Biochemist: How does a nanobody grip a surface that mixes greasy strand residues and tyrosines with arginines and glutamates? Covering hydrocarbon pays, but a charge stripped of water needs a partner. That is the problem on our target, an archaeal DUF4258 domain-containing protein.

Target: MKIIYTNHAEEKIAERKISKKTIEKSLTNPEVVLEGRGDVKIVHKLIRDKLLRIVYRLENDILVVITAYYTHPERYEE

Starting nanobody: QVQLVESGGGSVQAGGSLRLSCAASGVLSSADSIGWFRQAPGKQREFVAAIDLLVDKTYYADSVKGRFTITRDNAKNTMYLQMDSLKPEDTAVYYCNAELGYWGSSYEEYWGQGTQVTVSS

The predicted pose of the binder on its target:
Amino acid sequence: MKIIYTNHAEEKIAERKISKKTIEKSLTNPEVVLEGRGDVKIVHKLIRDKLLRIVYRLENDILVVITAYYTHPERYEE
Amino acid sequence: QVQLVESGGGSVQAGGSLRLSCAASGVLSSADSIGWFRQAPGKQREFVAAIDLLVDKTYYADSVKGRFTITRDNAKNTMYLQMDSLKPEDTAVYYCNAELGYWGSSYEEYWGQGTQVTVSS
Repeated sequence: MKIIYTNHAEEKIAERKISKKTIEKSLTNPEVVLEGRGDVKIVHKLIRDKLLRIVYRLENDILVVITAYYTHPERYEE
Repeated sequence: QVQLVESGGGSVQAGGSLRLSCAASGVLSSADSIGWFRQAPGKQREFVAAIDLLVDKTYYADSVKGRFTITRDNAKNTMYLQMDSLKPEDTAVYYCNAELGYWGSSYEEYWGQGTQVTVSS
């Protein structure tokens, strides 16, 4: 699986102190995968007490990360 | 520069209904998620309901499932919480909330001032 990051994603993960290792580990072993608008996909992964939410799209055989951020797990649980 | 203003709170008897509104200034279409939290006296703020705007999916706390319904009106830049079959334990200050992680320059979370809901037995 080839993974690349947009310039926006690079900027945001640096600002938010999220490692690419953590993102790529979550993309290969996701807990939830959601289908978004405009061919966007979202991965959720619980990391300690925060939910890592990764937004990406597929371009041919390449996974393009658009952004990632930590959020409240309860906002996305039933 | 996001402002969220709640309205529709009040007093009601157990078994009754209330509808809360949250008016937003220019942000609702840019939010990743919008929702409601509540805080009763002496308790931690707790999640009530949310809409994930990236995937158009709703989420509810177990304590309100089947009784509360979250909706939005994008044209009016307003979110609603319909609360039916109200119980005394629903008594709390209800806060409107918006989360911007995909669209914003950094992760941002915005809160309204809150509206009081009181349910009498």

Structural biologist: Numbering runs sequentially along each chain, without an antibody scheme. Every structure and outcome here is computed, and none comes from an assay. Each round edits the best design so far, and only improvements carry forward.

Biochemist: Take S to I at position 33, I to P at 34 and A to G at 50. In CDR1, S33 hydrogen-bonds to target R75, which I34 and CDR2's A50 only graze. Is the target predicted to be held more firmly?

Structural biologist: No, less firmly. I33 keeps the backbone bond and rests against target Y69 and R75, but the hydroxyl's bond goes, as do bonds to target Y69 and Y76 elsewhere. Those losses may matter, though no single edit can be blamed.

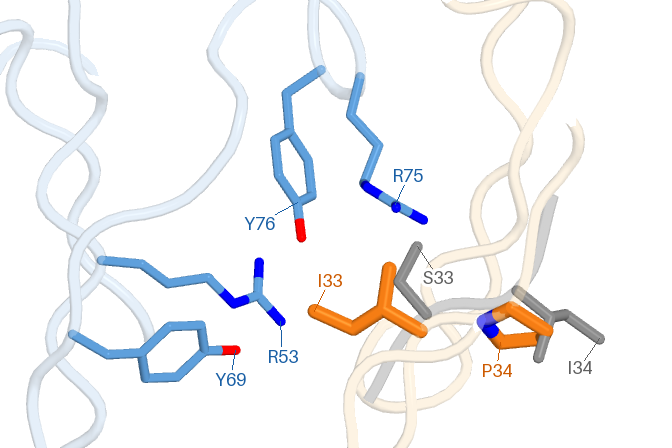
S to I at 33 and I to P at 34, old side chains gray and new orange, with target R53, Y69, R75 and Y76 in blue. In every panel, a dashed line is a polar contact in that particular model; the text goes by what most predictions agree on, which may be fewer bonds.

Biochemist: In CDR3, consider Y to I at position 102, G to S at 104 and S to E at 106. Y102 lies on target V55, I66 and T67; the others skim the helix bearing target K12. Is predicted binding compromised?

Structural biologist: Yes, it is. I102 gains a backbone bond to target H8 but misses target V55, and E106 sits near target E15. Reduced packing and charge repulsion could both contribute.

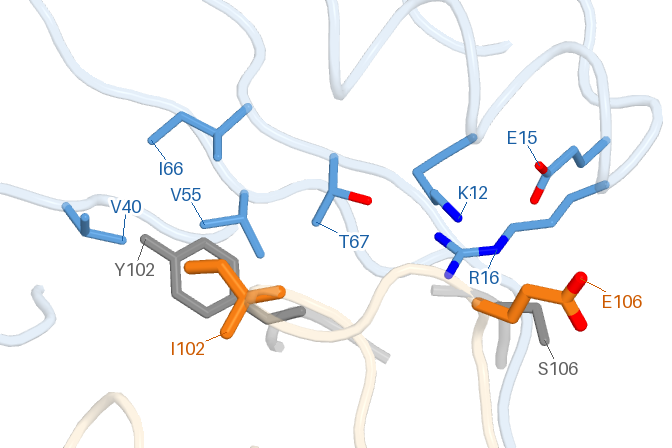
Y to I at 102 and S to E at 106, with target E15, V55, I66 and T67.

Biochemist: E to L at position 99 replaces a CDR3 carboxylate that salt-bridges target R75 and hydrogen-bonds to target T71 and Y76. Tighter, looser or the same?

Structural biologist: Looser, by prediction. L99 leans on target Y69, and binder D32 gains a salt bridge to target R53, but these apparently cannot replace the glutamate's polar network.

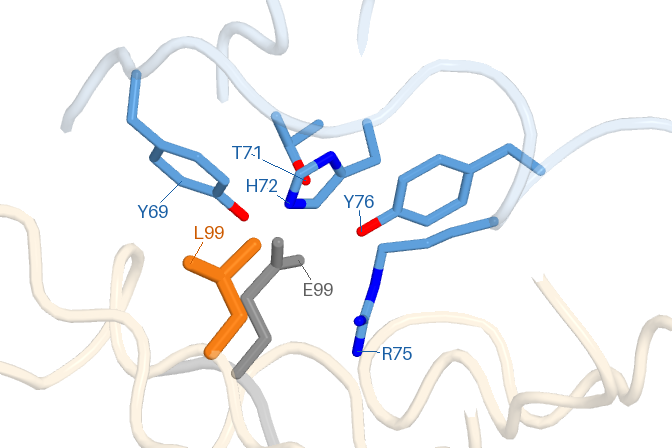
E to L at 99, with target Y69, T71, R75 and Y76.

Biochemist: In CDR2, L54 hydrogen-bonds to target R37, backbone to backbone. Is weaker binding predicted for L to I at position 54?

Structural biologist: Yes, weaker binding is expected. I54 meets target I42, but the backbone bond disappears. Branching next to the main chain may disturb that pairing.

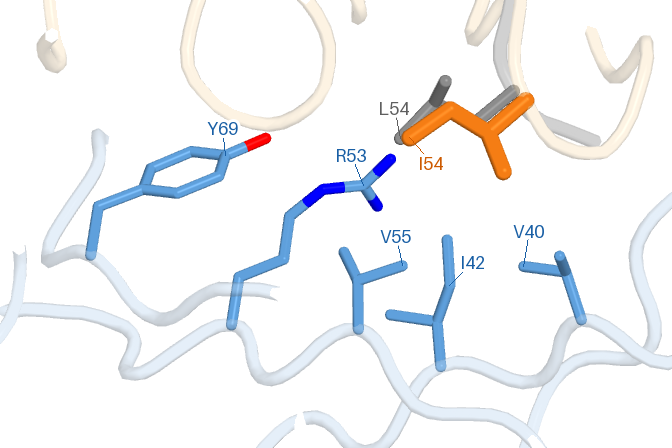
L to I at 54, with target V40, I42 and V55.

Biochemist: What does G to L at position 35 do to binding? This CDR1 glycine hardly reaches target R75.

Structural biologist: Predicted strength is about unchanged, so glycine stays. L35 reaches target H72 and binder D52 pairs with target R75, while binder N97 loses its bond to that arginine and packing on target Y76 thins. The changes seem to cancel.

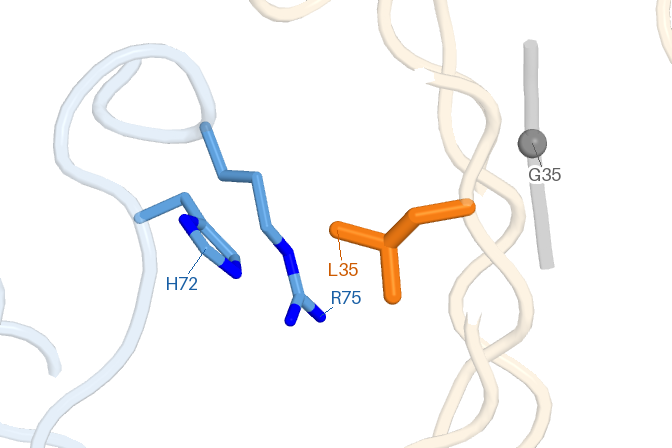
G to L at 35, with target H72 and R75.

Biochemist: I'm curious about I to V at position 34, D to Y at 52 and Y to F at 102. I34 grazes target R75, D52 salt-bridges target R53 and touches target Y76, and Y102 covers the strand patch around target I66. Is the modelled hold firmer?

Structural biologist: No, it is predicted to be far less firm, and no reliable bound arrangement emerges. Losing the salt bridge is a plausible cause, but it isn't isolated.

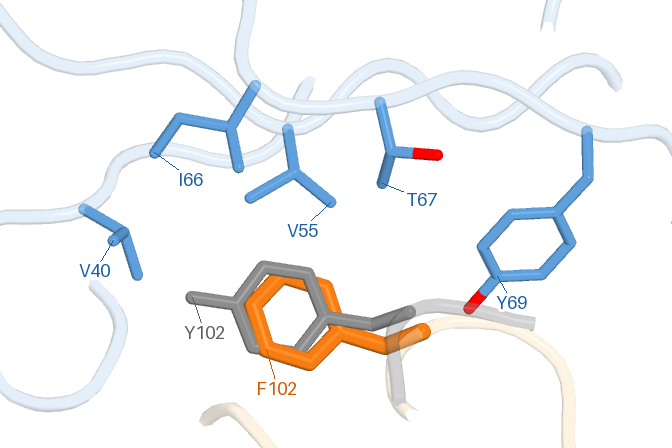
Y to F at 102, with target V40, V55, I66 and T67.

Biochemist: Does L to V at position 54, the residue whose backbone pairs with target R37, compromise binding?

Structural biologist: Yes, in the prediction. Like isoleucine, valine touches target I42 and forfeits the backbone bond. Both branch at the beta carbon, strengthening the suspicion that this shape fits poorly here.

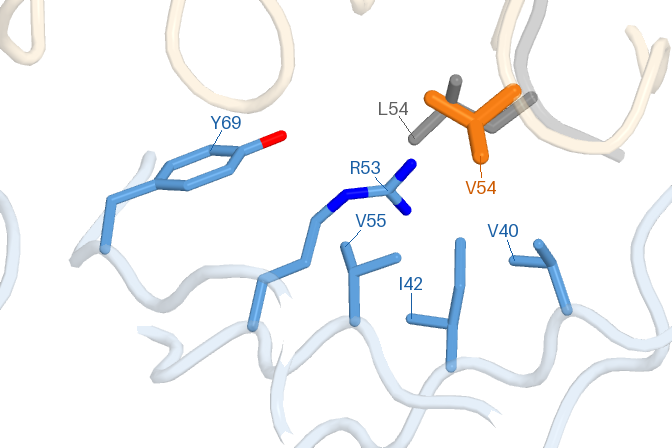
L to V at 54, with target V40, I42 and V55.

Biochemist: Your verdict on Y to L at position 59? This CDR2 tyrosine lies along target R75, Y76, E77 and E78.

Structural biologist: About the same predicted binding, so tyrosine stays. Leucine still contacts target Y76 through E78, suggesting that nonpolar bulk does most of this job.

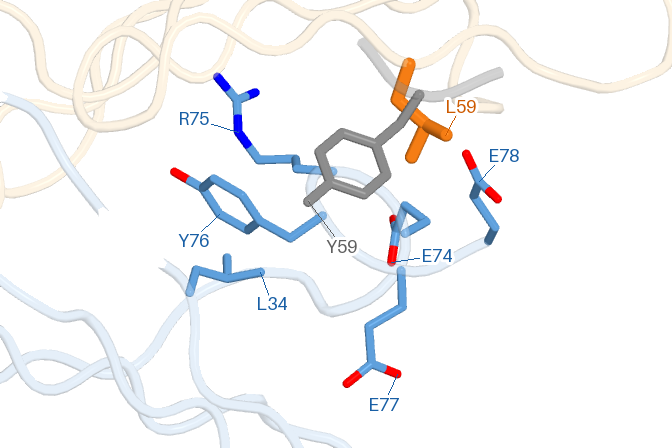
Y to L at 59, with target R75, Y76, E77 and E78.

Biochemist: Now D to P at position 52, L to V at 53 and G to R at 104. D52 pairs with target R53, L53 brushes target R37, and G104 skims target H8, K12 and R16. Is this variant expected to bind less well?

Structural biologist: Yes, it is predicted to bind far less well, with no dependable placement. Proline removes the carboxylate, and arginine brings positive charge toward a basic patch; either might be responsible.

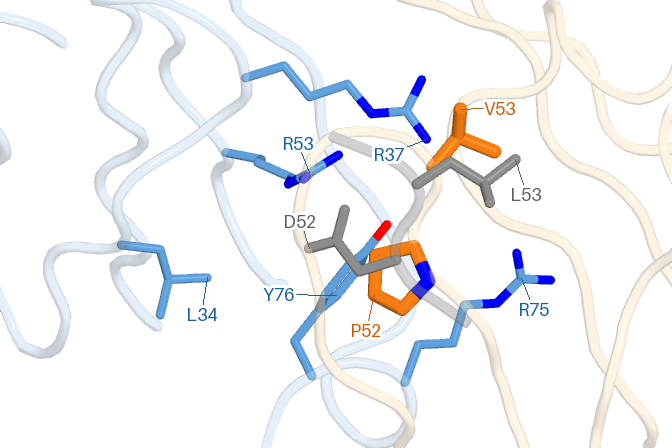
D to P at 52 and L to V at 53, with target R37, R53 and Y76.

Biochemist: What is the impact of L to I at position 54, V to L at 55 and Y to F at 59? The originals contact target R37, L34 and the R75 to E78 stretch, respectively.

Structural biologist: Computed binding strength drops sharply, leaving no trustworthy contacts to read. Isoleucine was already unfavorable alone, and a larger neighbor may add crowding.

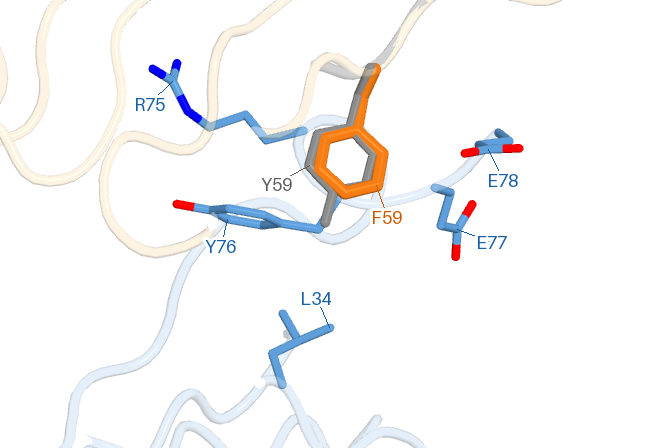
Y to F at 59, overlaid on the earlier design's pose, with target L34 and R75 through E78.

Biochemist: Take E to D at position 99, Y to K at 102 and S to H at 105. E99 bridges to target R75, Y102 covers the strand patch, and S105's backbone bonds to target K12. Is the target predicted to be held more firmly?

Structural biologist: No, far less firmly in the prediction, and the binder's placement is uncertain. Aspartate may fall short of its partners, and lysine probably suits the greasy patch poorly.

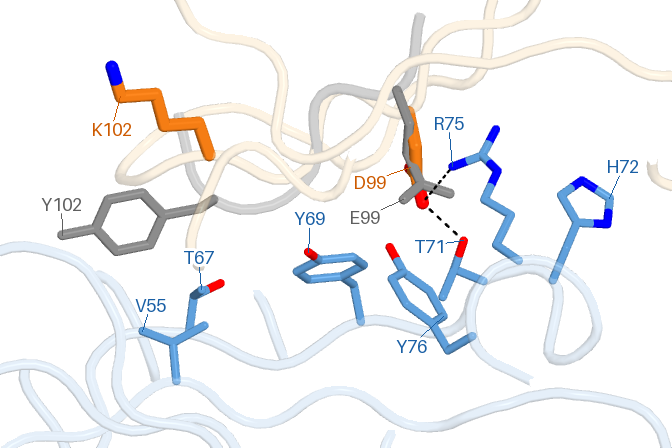
E to D at 99 and Y to K at 102, with target V55, T67, T71 and R75.

Biochemist: Tell me if W to Y at position 103, G to A at 104 and S to T at 106 compromise binding. W103 has no consistent partner, and the others just brush the target helix around K12.

Structural biologist: Yes, predicted binding suffers. Y103 also lacks a partner, and A104 and T106 remain marginal, so the contacts don't explain it.

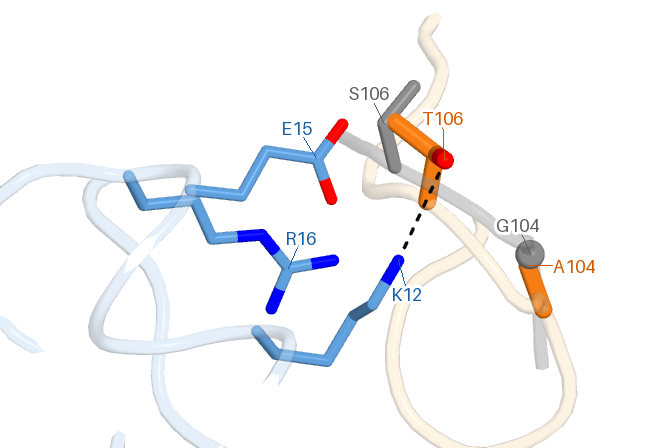
S to T at 106 and G to A at 104, with target K12, E15 and R16.

Biochemist: And G to Y at position 104 alone, where glycine skims target H8, K12 and R16: tighter, looser or the same?

Structural biologist: Looser, as modelled. The tyrosine finds no lasting contact. Glycine may permit a turn or close approach that side chains hinder.

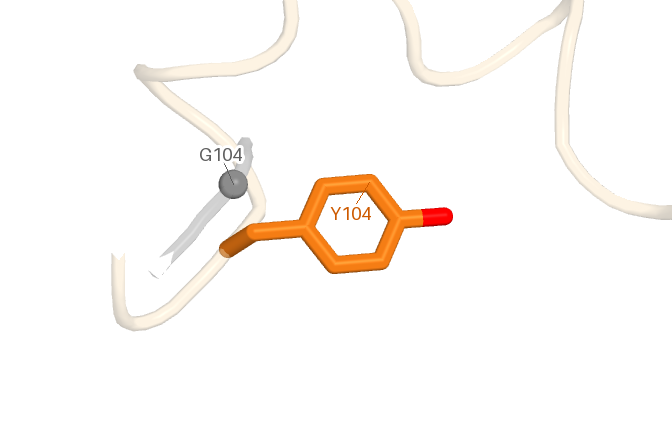
G to Y at 104, with no target residue near enough to draw.

Biochemist: Consider D to M at position 52, N to G at 97 and G to F at 101. D52 pairs with target R53, N97 bonds to target R75, and G101's backbone bonds to target R16. Is weaker binding predicted?

Structural biologist: Yes, much weaker binding is predicted, without a credible docked structure. Two polar partners for target arginines vanish together, which could explain it, though the added ring may contribute.

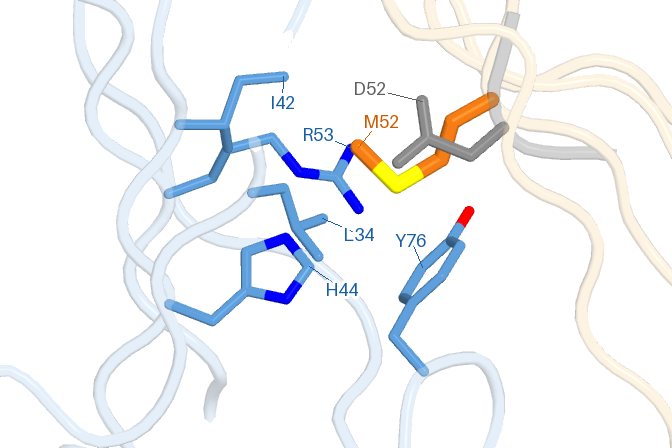
D to M at 52, with target L34, I42, R53 and Y76.

Biochemist: How does S to D at position 33 affect binding? The serine holds target R75 through both backbone and hydroxyl.

Structural biologist: Predicted strength falls steeply, and no convincing complex emerges. An acid beside arginine sounds attractive, but binder E99 already pairs with it. Perhaps there is room only for a small, neutral group.

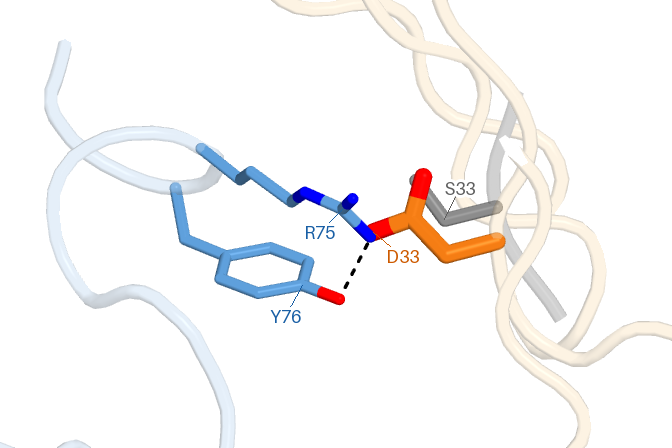
S to D at 33, with target R75 and Y76.

Biochemist: Take Y to W at position 102, S to E at 106 and E to Y at 108. Y102 covers target V55, I66 and T67, S106 grazes target K12, E15 and R16, and E108 has no regular partner. Is the modelled hold firmer?

Structural biologist: Yes, it is predicted to be firmer, and this becomes the best design so far. W102 spans target V40, V55 and I66, its backbone bonding to target H8. Y108 lies against target Y69 and Y70 and bonds to the latter's backbone. E106 rests on target E15 and bonds to it through its own backbone, while binder G104 gains backbone bonds to target K12 and R16. Broader aromatic coverage and a better seated loop probably help, but the credit belongs to the set: E106 also appeared in a losing combination.

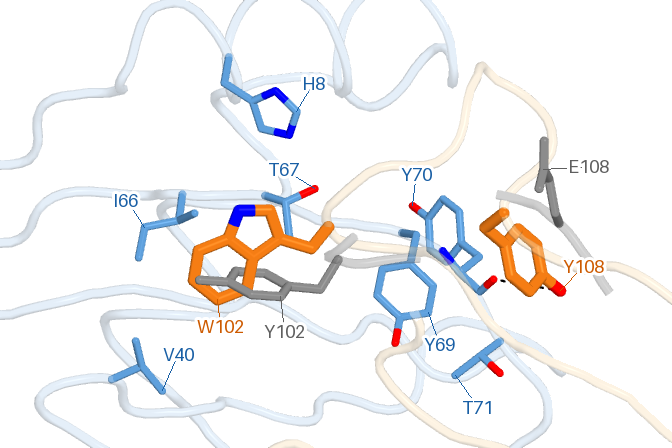
Y to W at 102 and E to Y at 108, with target H8, V40, I66, Y69 and Y70.

Biochemist: From there, take S to T at position 33, G to S at 101 and G to M at 104. S33 now bonds to target R75 and Y76, G101 to target R16 and T67, and G104 to target K12 and R16. Is binding compromised?

Structural biologist: Yes, by prediction, so these are dropped. T33 loses the hydrogen bonds to target R75, S101 the one to target T67, and M104 the one to target R16. Added bulk seems to unsettle these close polar contacts.

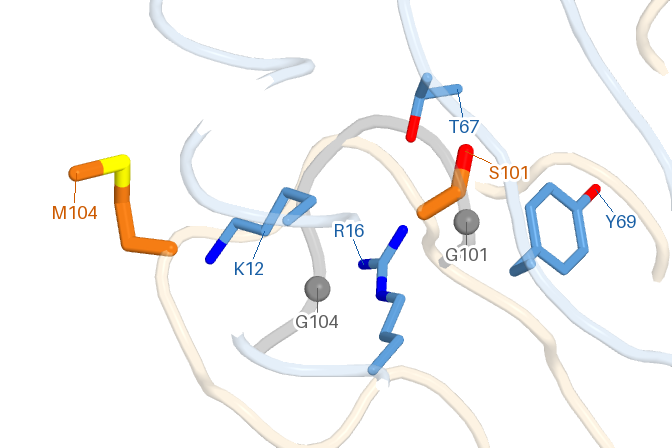
G to S at 101 and G to M at 104, with target K12, R16, T67 and Y69.

Biochemist: Your verdict on V to A at position 55 of the binder, where valine rests on target L34?

Structural biologist: Tighter, as computed, making this the best design so far. A55 still touches target L34, and binder L54 gains packing against target V40 and V55. The smaller side chain may let its neighbor settle closer.

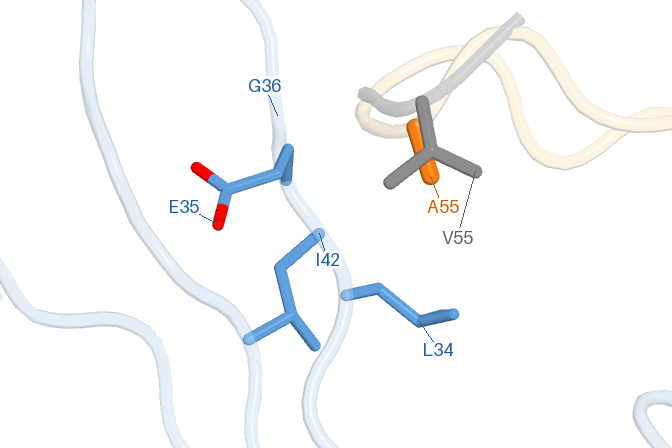
V to A at 55, with target L34, E35, G36 and I42.

Biochemist: Is G to F at position 101 expected to weaken binding? The glycine's backbone bonds to target R16 and T67.

Structural biologist: Yes, weaker binding is predicted, so glycine stays. F101 keeps the bond to target R16 and touches target Y69, but loses target T67. Binder D32's bond to target Y69 and W102's contact with target V40 also go, suggesting that the ring displaces its surroundings.

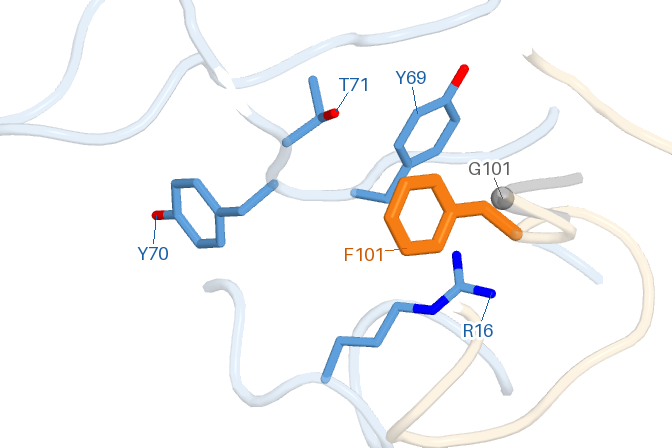
G to F at 101, with target R16, Y69, Y70 and T71.

Biochemist: Which design comes out best overall?

Structural biologist: The one carrying V to A at 55, Y to W at 102, S to E at 106 and E to Y at 108. It is predicted to bind far better than the start, with a confidently modelled interface.

Its sequence: QVQLVESGGGSVQAGGSLRLSCAASGVLSSADSIGWFRQAPGKQREFVAAIDLLADKTYYADSVKGRFTITRDNAKNTMYLQMDSLKPEDTAVYYCNAELGWWGSEYYEYWGQGTQVTVSS

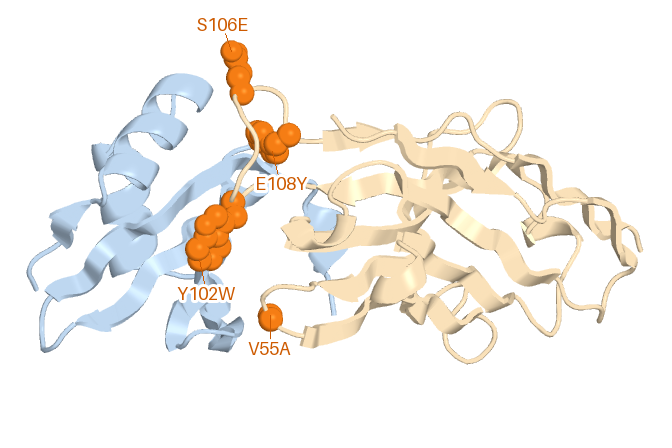
The whole final complex, target pale blue and binder pale orange, with side chains that differ from the start as orange spheres.

Biochemist: So what does this target want from a binder?

Structural biologist: The predictions favor polar partners for its arginines: binder S33, N97 and E99 around target R75, and D52 opposite target R53, although D52 and N97 are only ever changed alongside other edits. They favor aromatic coverage of the strands by W102 and Y108, introduced together with E106. In CDR2, they favor leucine at 54, with its backbone paired to target R37, and a small alanine beside it, while 59 accepts tyrosine or leucine.

They also favor glycine at 101 and 104, where the binder's backbone does the bonding. They argue against side chains at those two positions, beta branching at 54, an acid at 33, and trading a paired carboxylate for hydrocarbon.